Biochemist: The target is a bacterial thioesterase: MNNEEMKAYLQSIIARTPFAASLGAEVLSISPGNVELCIPVVPEKVHQHHGFVHGAVIGFVADSACAWAAGSVAGDVVTSEYKLNLLAPATGEKIIGVGSVIKASSRSVVSKAEIYSERANERKLVAFAVATIMKVETK

The starting minibinder is: HVYVGGLELDDPDEMETVQLAQSEMNRVVTQGFLDDGYSEQEAKAMTREIMRRNFGAELVDDFLQ

This is the structural model for those sequences.
């Protein structure tokens, strides 16, 4: 499966996942071990009461970026755990998740996610995550 | 035990993975603070504190020496 086929496949899964679809999640790019996704900031959907993007939305971006990067090299995967570090308030017009594989092993993949808020094509790092993603055994 | 995504430190292969994760977090988060206008000294100190929460103080202090 080439990068464009992988992107189309992941985008179709997002479209059939009510939570991801409700957030307007999109795949910007995907290649073996790397993914970039975004969510538009629609305040009435994603903001918490102080006017920042809710940490749970940041968590969705982190988990998805980690798992989708891992899935691009390992096939079927499930998140075992991740740890999210909220580094700055998330504002701006889009939330960008950049997922990368750190190390793939026989049973698991460790991935990172860099989460940015974007305004006027400027990105600011607002969160960082490391996750353990478990491979689902095939055959 | 100190875990990074469920990894156990007494396995040498998992220790290598922890060190790779520490390297990536140190690089990315420090640069994020630098981009925000913090000095190098400030960015490194803030990054170290976040890493200590993620990996445990002893492991981070060893890695960042």
């Amino acid at each position: 499966m080439n990068n464009e086929e992988m992107k189309a496949y992941l985008q179709s899964i997002i479209a059939r996942t009510p939570f991801a679809a409700s957030l307007g999640a999109e795949v910007l790019s995907i290649s073996p071990g790397n993914v970039e996704l975004c969510i538009p900031v629609v305040p009435e959907k994603v903001h918490q009461h102080h006017g920042f993007v809710h940490g749970a939305v940041i968590g969705f971006v982190a988990d998805s970026a980690c798992a989708w990067a891992a899935g691009s090299v390992a096939g079927d995967v499930v998140t075992s755990e991740y740890k999210l570090n909220l580094l700055a308030p998330a504002t701006g017009e889009k939330i960008i998740g950049v997922g990368s594989v750190i190390k793939a092993s026989s049973r698991s993949v460790v991935s990172k996610a860099e989460i940015y808020s974007e305004r006027a094509n400027e990105r600011k790092l607002v969160a960082f995550a490391v996750a353990t993603i478990m491979k689902v055994e095939t055959k | 035990h100190v875990y990074v995504g469920g990894l156990e430190l007494d396995d040498p292969d998992e220790m290598e993975t922890v060190q790779l994760a520490q390297s990536e977090m140190n690089r990315v988060v420090t640069q994020g603070f630098l981009d925000d206008g913090y000095s190098e000294q400030e960015a490194k100190a803030m990054t170290r504190e976040i890493m200590r929460r993620n990996f445990g103080a002893e492991l981070v202090d060893d890695f960042l020496q």

All structures and binding effects here are predictions, not experimental findings.

The first design carries E40K in the binder's second helix. What happens?

Structural biologist: It is computed to be favorable, so this design becomes the template, the best so far and the basis for the next mutation. Neither Glu40 nor Lys40 keeps a steady contact with the target, so the contacts don't explain the gain.

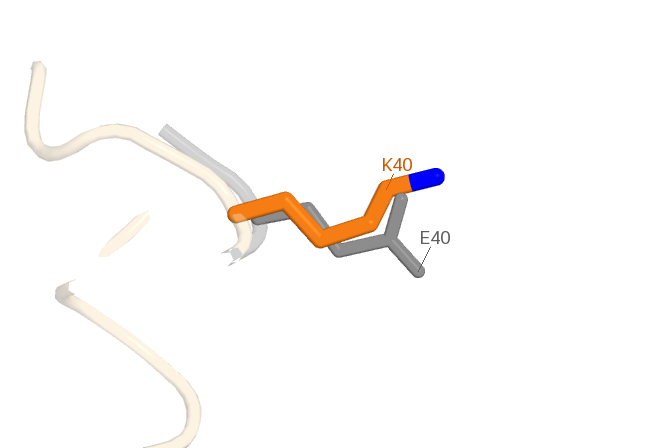
E40K, with the old side chain gray and the new one orange; target residues, blue in close-ups, are too distant to appear here. These views use one predicted model apiece and draw its polar contacts as dashes; the text counts only contacts that most of the models share.

Biochemist: What about M25I, in the first helix?

Structural biologist: That is computed to be strongly unfavorable. Met25 rests against the target's Phe128, and Ile25 touches both Phe128 and Val130. Elsewhere, binder Ile50 gains target Leu87, while binder Leu20 loses target Ile102. Branching near the backbone may shift how the helix sits. Methionine stays.

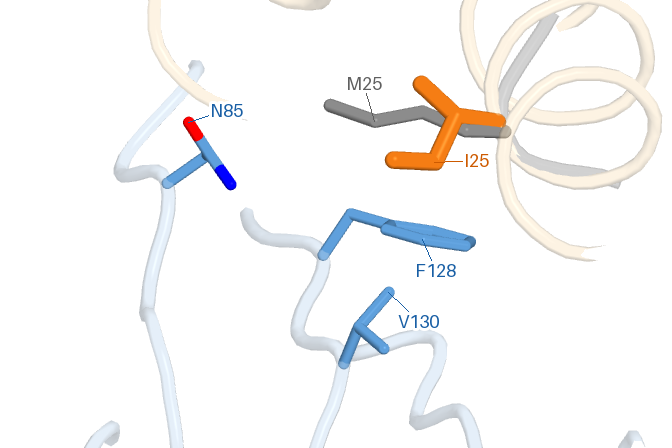
M25I with target residues Asn85, Phe128 and Val130.

Biochemist: How does V29S fare, a turn further along?

Structural biologist: It comes out as highly unfavorable. Val29 fits against the target's Leu87 and Phe128, whereas the serine design has no reliable predicted placement. A small hydroxyl side chain probably covers that hydrophobic patch poorly.

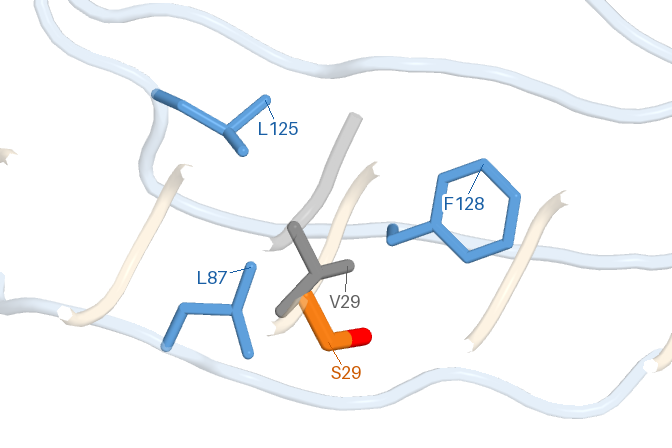
V29S with target residues Leu87, Leu125 and Phe128.

Biochemist: And I50Q, in the second helix?

Structural biologist: The computed effect is very unfavorable. Ile50 lies against the target's Asn85, and with glutamine the binding geometry becomes uncertain. Although asparagine is polar, the site seems to suit compact nonpolar packing better than another amide.

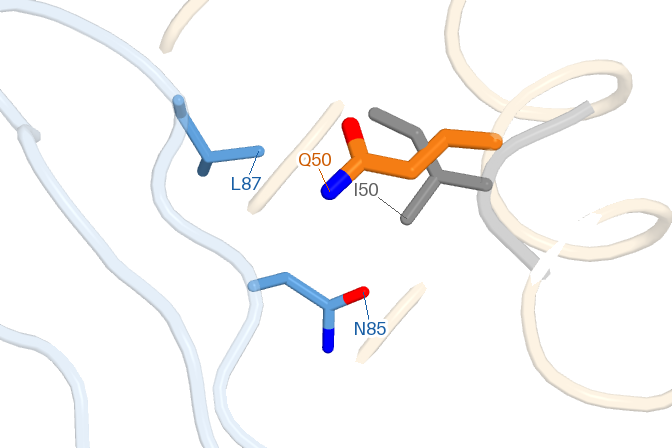
I50Q laid onto the template's pose, with target Asn85 and Leu87.

Biochemist: What does L20W do in the first helix?

Structural biologist: It is computed to be strongly unfavorable. Leu20 meets the target's Ile102, an aliphatic pairing, and the tryptophan design cannot be placed with confidence. The broad ring may be too bulky there.

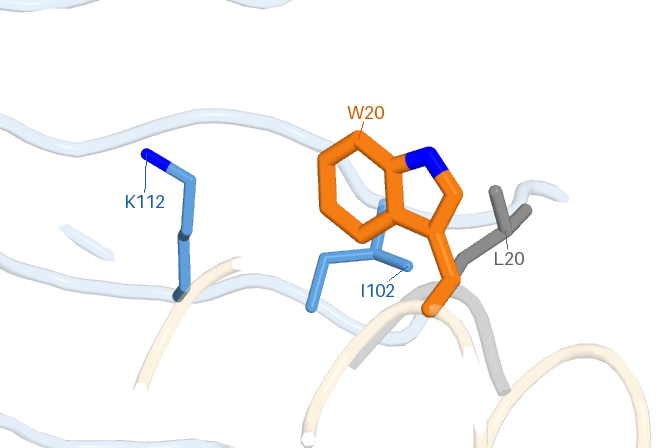
L20W with target residues Ile102 and Lys112.

Biochemist: What about G5L, in the binder's opening loop?

Structural biologist: This mutation is computed to be favorable and joins E40K in the template. Leu5 keeps the backbone hydrogen bond that Gly5 makes to the target's Thr132 and adds packing against its Val130. The gain plausibly comes from covering nonpolar surface that glycine cannot reach.

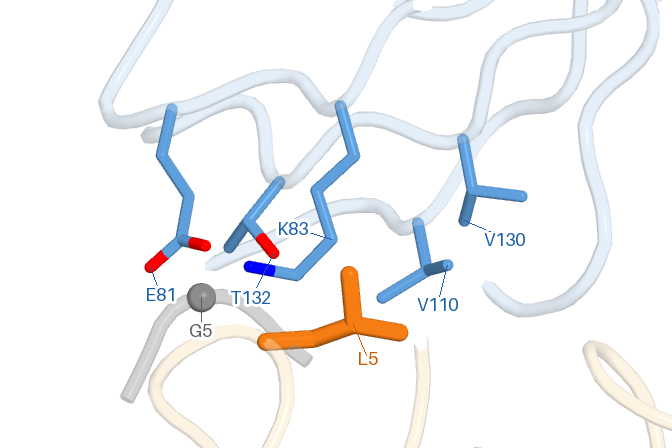
G5L with target residues Glu81, Lys83, Val110, Val130 and Thr132.

Biochemist: And E24Y, in the first helix?

Structural biologist: The prediction is about neutral, so Glu24 stays. Glutamate packs against the target's Lys112 and forms a salt bridge with it. Tyrosine keeps the packing and adds target Ile102, and binder Arg27 no longer sits near the like charge of Lys112. Those changes may offset the lost bridge.

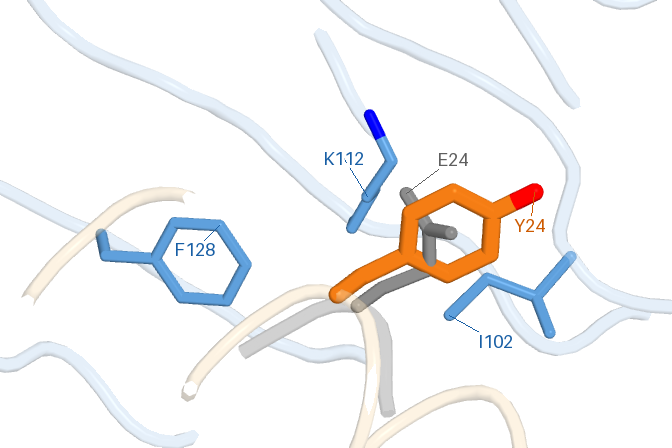
E24Y with target residues Ile102, Lys112 and Phe128.

Biochemist: How does T17E, in the same helix, compare?

Structural biologist: It is computed to be far less favorable than the template. Thr17 nestles against the target's Lys103 and Val110, while glutamate leaves no dependable pose. Despite the nearby lysine, a longer, charged side chain may fit badly beside the valine.

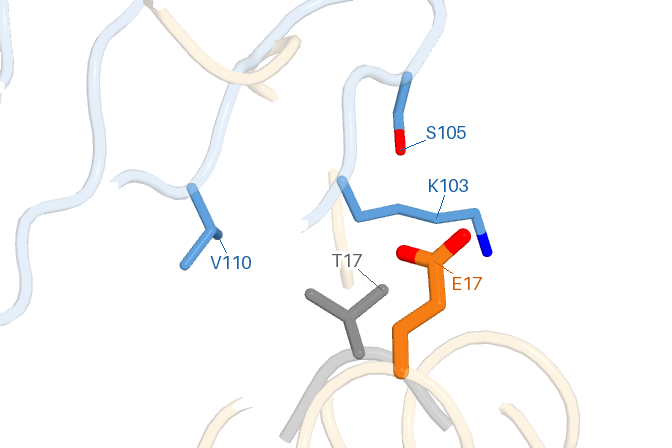
T17E laid onto the template's pose, with target Lys103, Ser105 and Val110.

Biochemist: Back at position 20, what does L20N do?

Structural biologist: The prediction is strongly unfavorable. Asn20 loses leucine's contact with target Ile102 and finds no steady replacement. Binder Asp36 gains a salt bridge to target Lys124 and binder Ile50 reaches target Leu87, but binder Asn54 stops packing against target Lys83. Taken with tryptophan, this suggests the position needs a hydrophobic side chain of moderate size.

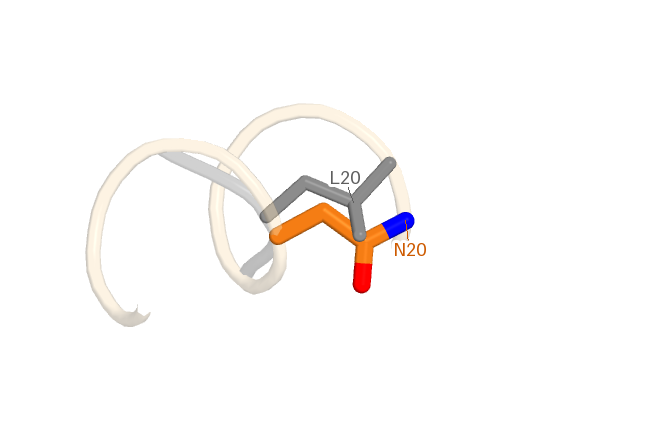
L20N, with the old binder laid onto the new pose and no target residue near enough to draw.

Biochemist: And next door, A21S?

Structural biologist: That design is computed to be very unfavorable. Ala21 only grazes the target's Ile102 and Val130, yet with serine the binder's placement is uncertain. A hydroxyl may be costly to bury between those nonpolar groups.

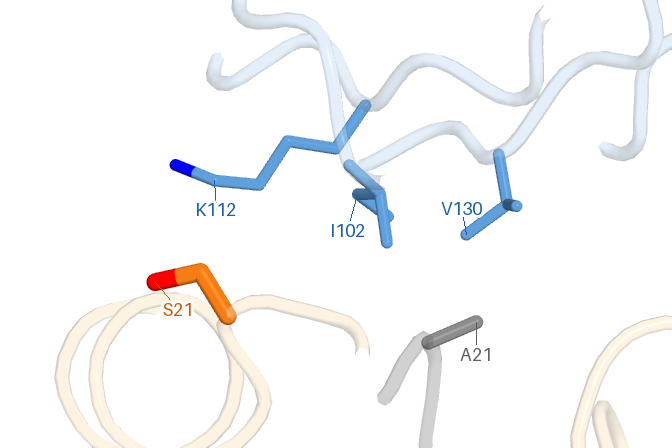
A21S laid onto the template's pose, with target Ile102, Lys112 and Val130.

Biochemist: What happens with V29T?

Structural biologist: It is computed to be highly unfavorable. Valine's packing against target Leu87 and Phe128 again gives way to an unreliable pose. Threonine has nearly the same shape, with a hydroxyl replacing a methyl, so polarity is the likely problem for both it and serine.

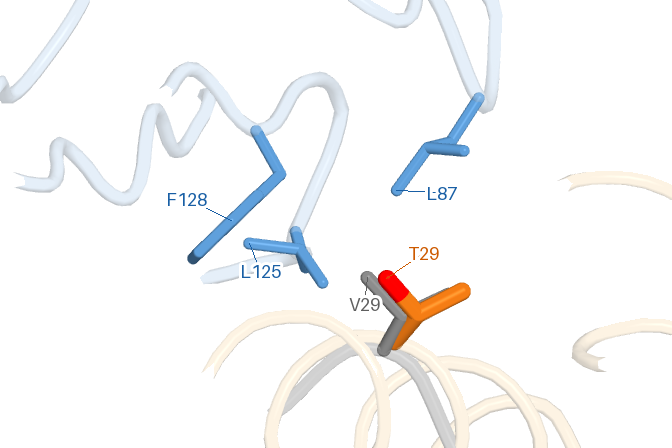
V29T with target residues Leu87, Leu125 and Phe128.

Biochemist: How about K44R, in the second helix?

Structural biologist: The computed effect is favorable, and Arg44 enters the template. Neither lysine nor arginine engages the target consistently here, so the interface offers no direct explanation.

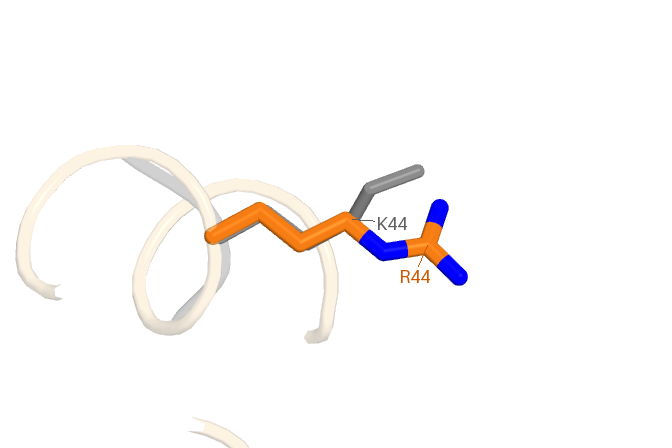
K44R, with no target residue close enough to show.

Biochemist: What does V28R do in the first helix?

Structural biologist: It is computed to be strongly unfavorable. Val28 sits against the target's Glu114, Leu125 and Phe128. Arginine retains these, adds a salt bridge to Glu114, and both packs against and hydrogen-bonds to target Tyr116. Binder Met25 also gains target Val130. The contacts don't explain the loss, though partly burying a large charged group could cost more than the new bonds repay.

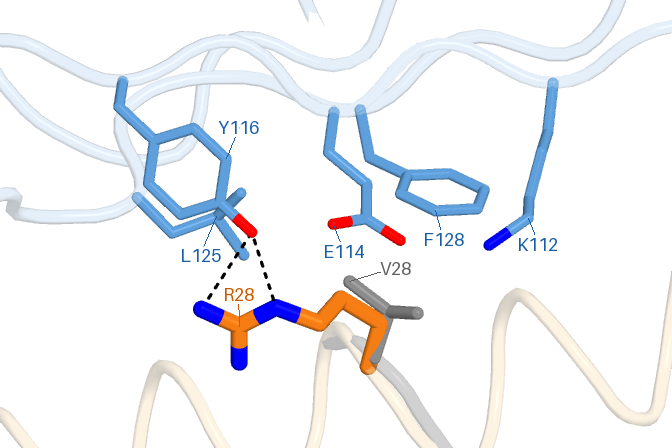
V28R with target residues Lys112, Glu114, Tyr116, Leu125 and Phe128.

Biochemist: And A21W?

Structural biologist: The design comes out as very unfavorable. Alanine's light touch on target Ile102 and Val130 becomes packing against Val130 alone, while binder Leu5 picks up target Glu81, Tyr82 and Ala131. That distant change suggests the binder shifts to accommodate the ring.

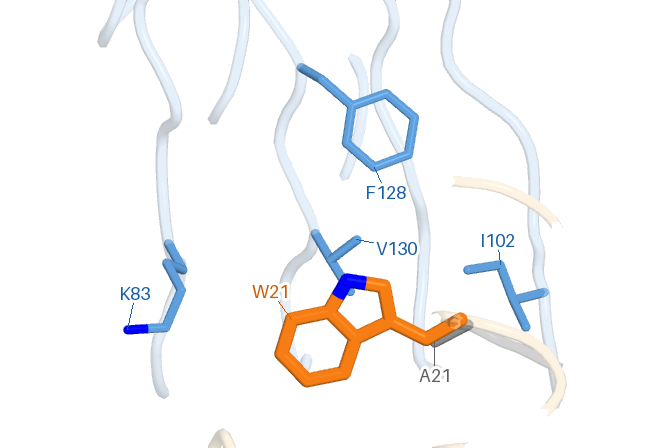
A21W with target residues Lys83, Ile102, Phe128 and Val130.

Biochemist: How does L7F fare in the opening loop?

Structural biologist: It is computed to be unfavorable. Leu7 just brushes the target's Val110, and Phe7 presses against it more fully. Meanwhile, target Lys83 gains a backbone hydrogen bond with binder Arg53 but loses packing with binder Asn54. Whether that trade causes the decline is unclear.

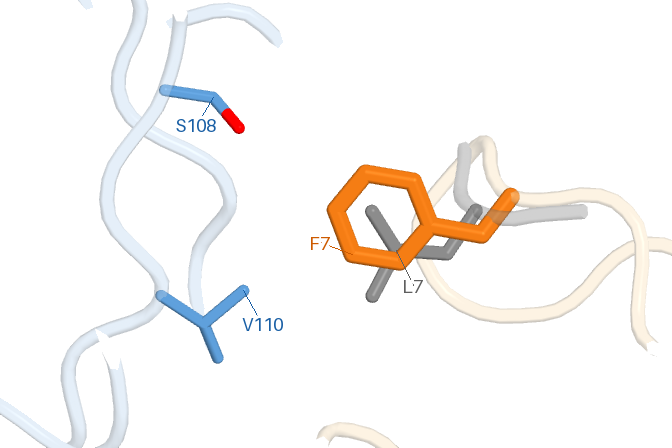
L7F with target residues Ser108 and Val110.

Biochemist: What about Y3K, in the same loop?

Structural biologist: The prediction is favorable, and the template takes on Lys3. Neither side chain has a lasting target contact. Binder Asp13 gains a backbone hydrogen bond to target Lys103, while binder Gly6 loses one to target Glu81, so the benefit may be indirect.

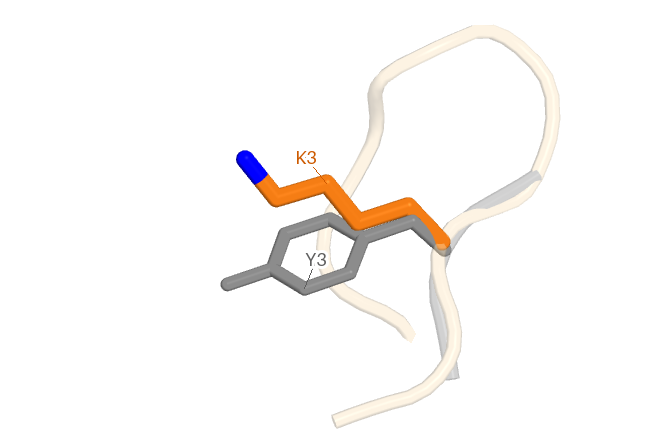
Y3K, with no target residue within drawing range.

Biochemist: And Q41A, in the second helix?

Structural biologist: It is computed to be essentially neutral, leaving the template unchanged. That fits a position where neither glutamine nor alanine holds on to the target.

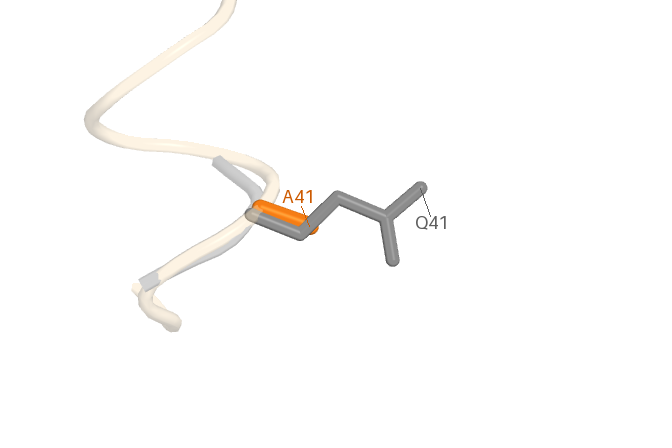
Q41A, with no target residue near enough to appear.

Biochemist: What does D36A do in the first helix?

Structural biologist: The computed outcome is about the same, so Asp36 remains. It makes only glancing contact with the target's Lys124, and alanine has no steady partner. That charge pairing apparently contributes little.

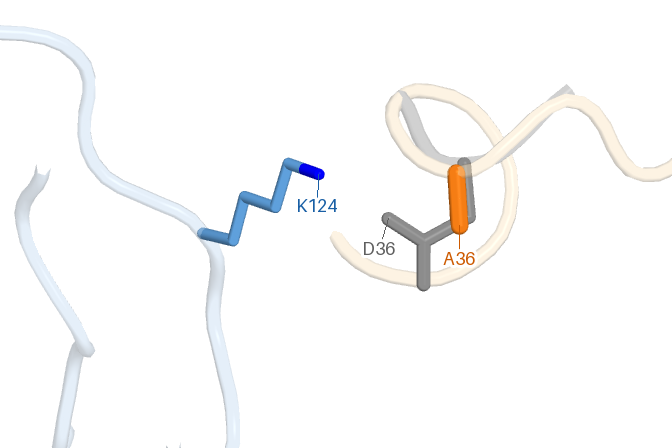
D36A with target residue Lys124.

Biochemist: How about A21G?

Structural biologist: It is computed to be strongly unfavorable. Glycine removes the methyl that skims target Ile102 and Val130, and no trustworthy pose emerges. It may also loosen the helix. Considering serine and tryptophan too, this position seems to need a small, nonpolar helix former.

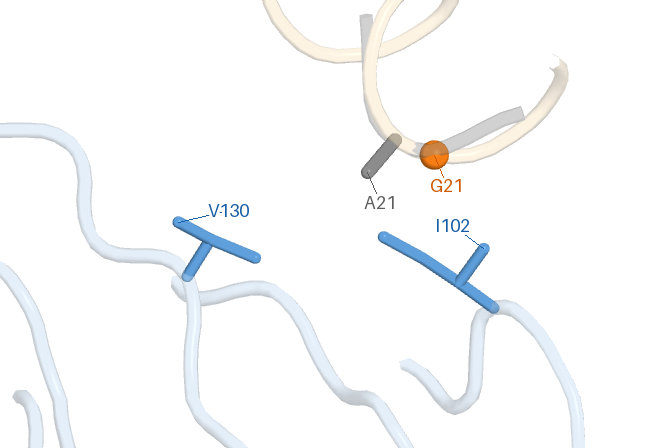
A21G laid onto the template's pose, with target Ile102 and Val130.

Biochemist: Which design is best overall?

Structural biologist: Y3K/G5L/E40K/K44R, which is computed to be far more favorable than the start and has a confidently predicted interface. Its sequence is: HVKVLGLELDDPDEMETVQLAQSEMNRVVTQGFLDDGYSKQEARAMTREIMRRNFGAELVDDFLQ

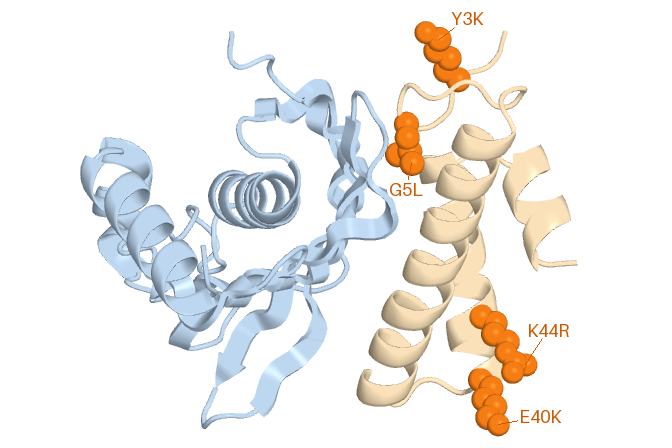
The final complex, with the target pale blue, the binder pale orange and side chains that differ from the start as orange spheres.

Biochemist: So what does this target want from a binder?

Structural biologist: The predictions favor closely fitted nonpolar packing across its strands. The binder's Met25, Val28 and Val29 gather around target Phe128, with the valines also reaching target Leu125 and Leu87. Binder Ile50 covers target Asn85 and Leu87. Leucine is preferred at binder position 20 and alanine at 21, while leucine at 5 adds target Val130 beside a backbone bond to Thr132.

Polar residues complete the modelled interface. Binder Glu16 and Glu24 pair with target Lys103 and Lys112, though tyrosine serves about as well at 24. Binder Thr17 fits against target Lys103 and Val110, and binder Asn54 hydrogen-bonds to target Asn85. Away from the interface, the binder's Lys3, Lys40 and Arg44 are favored for unclear reasons.

The predictions argue against polar replacements at binder positions 20, 21, 29 and 50, glutamate at 17, arginine at 28, isoleucine at 25, glycine at 21, and large aromatic rings at 7, 20 and 21. They favor matching each site's size and polarity over simply adding contacts.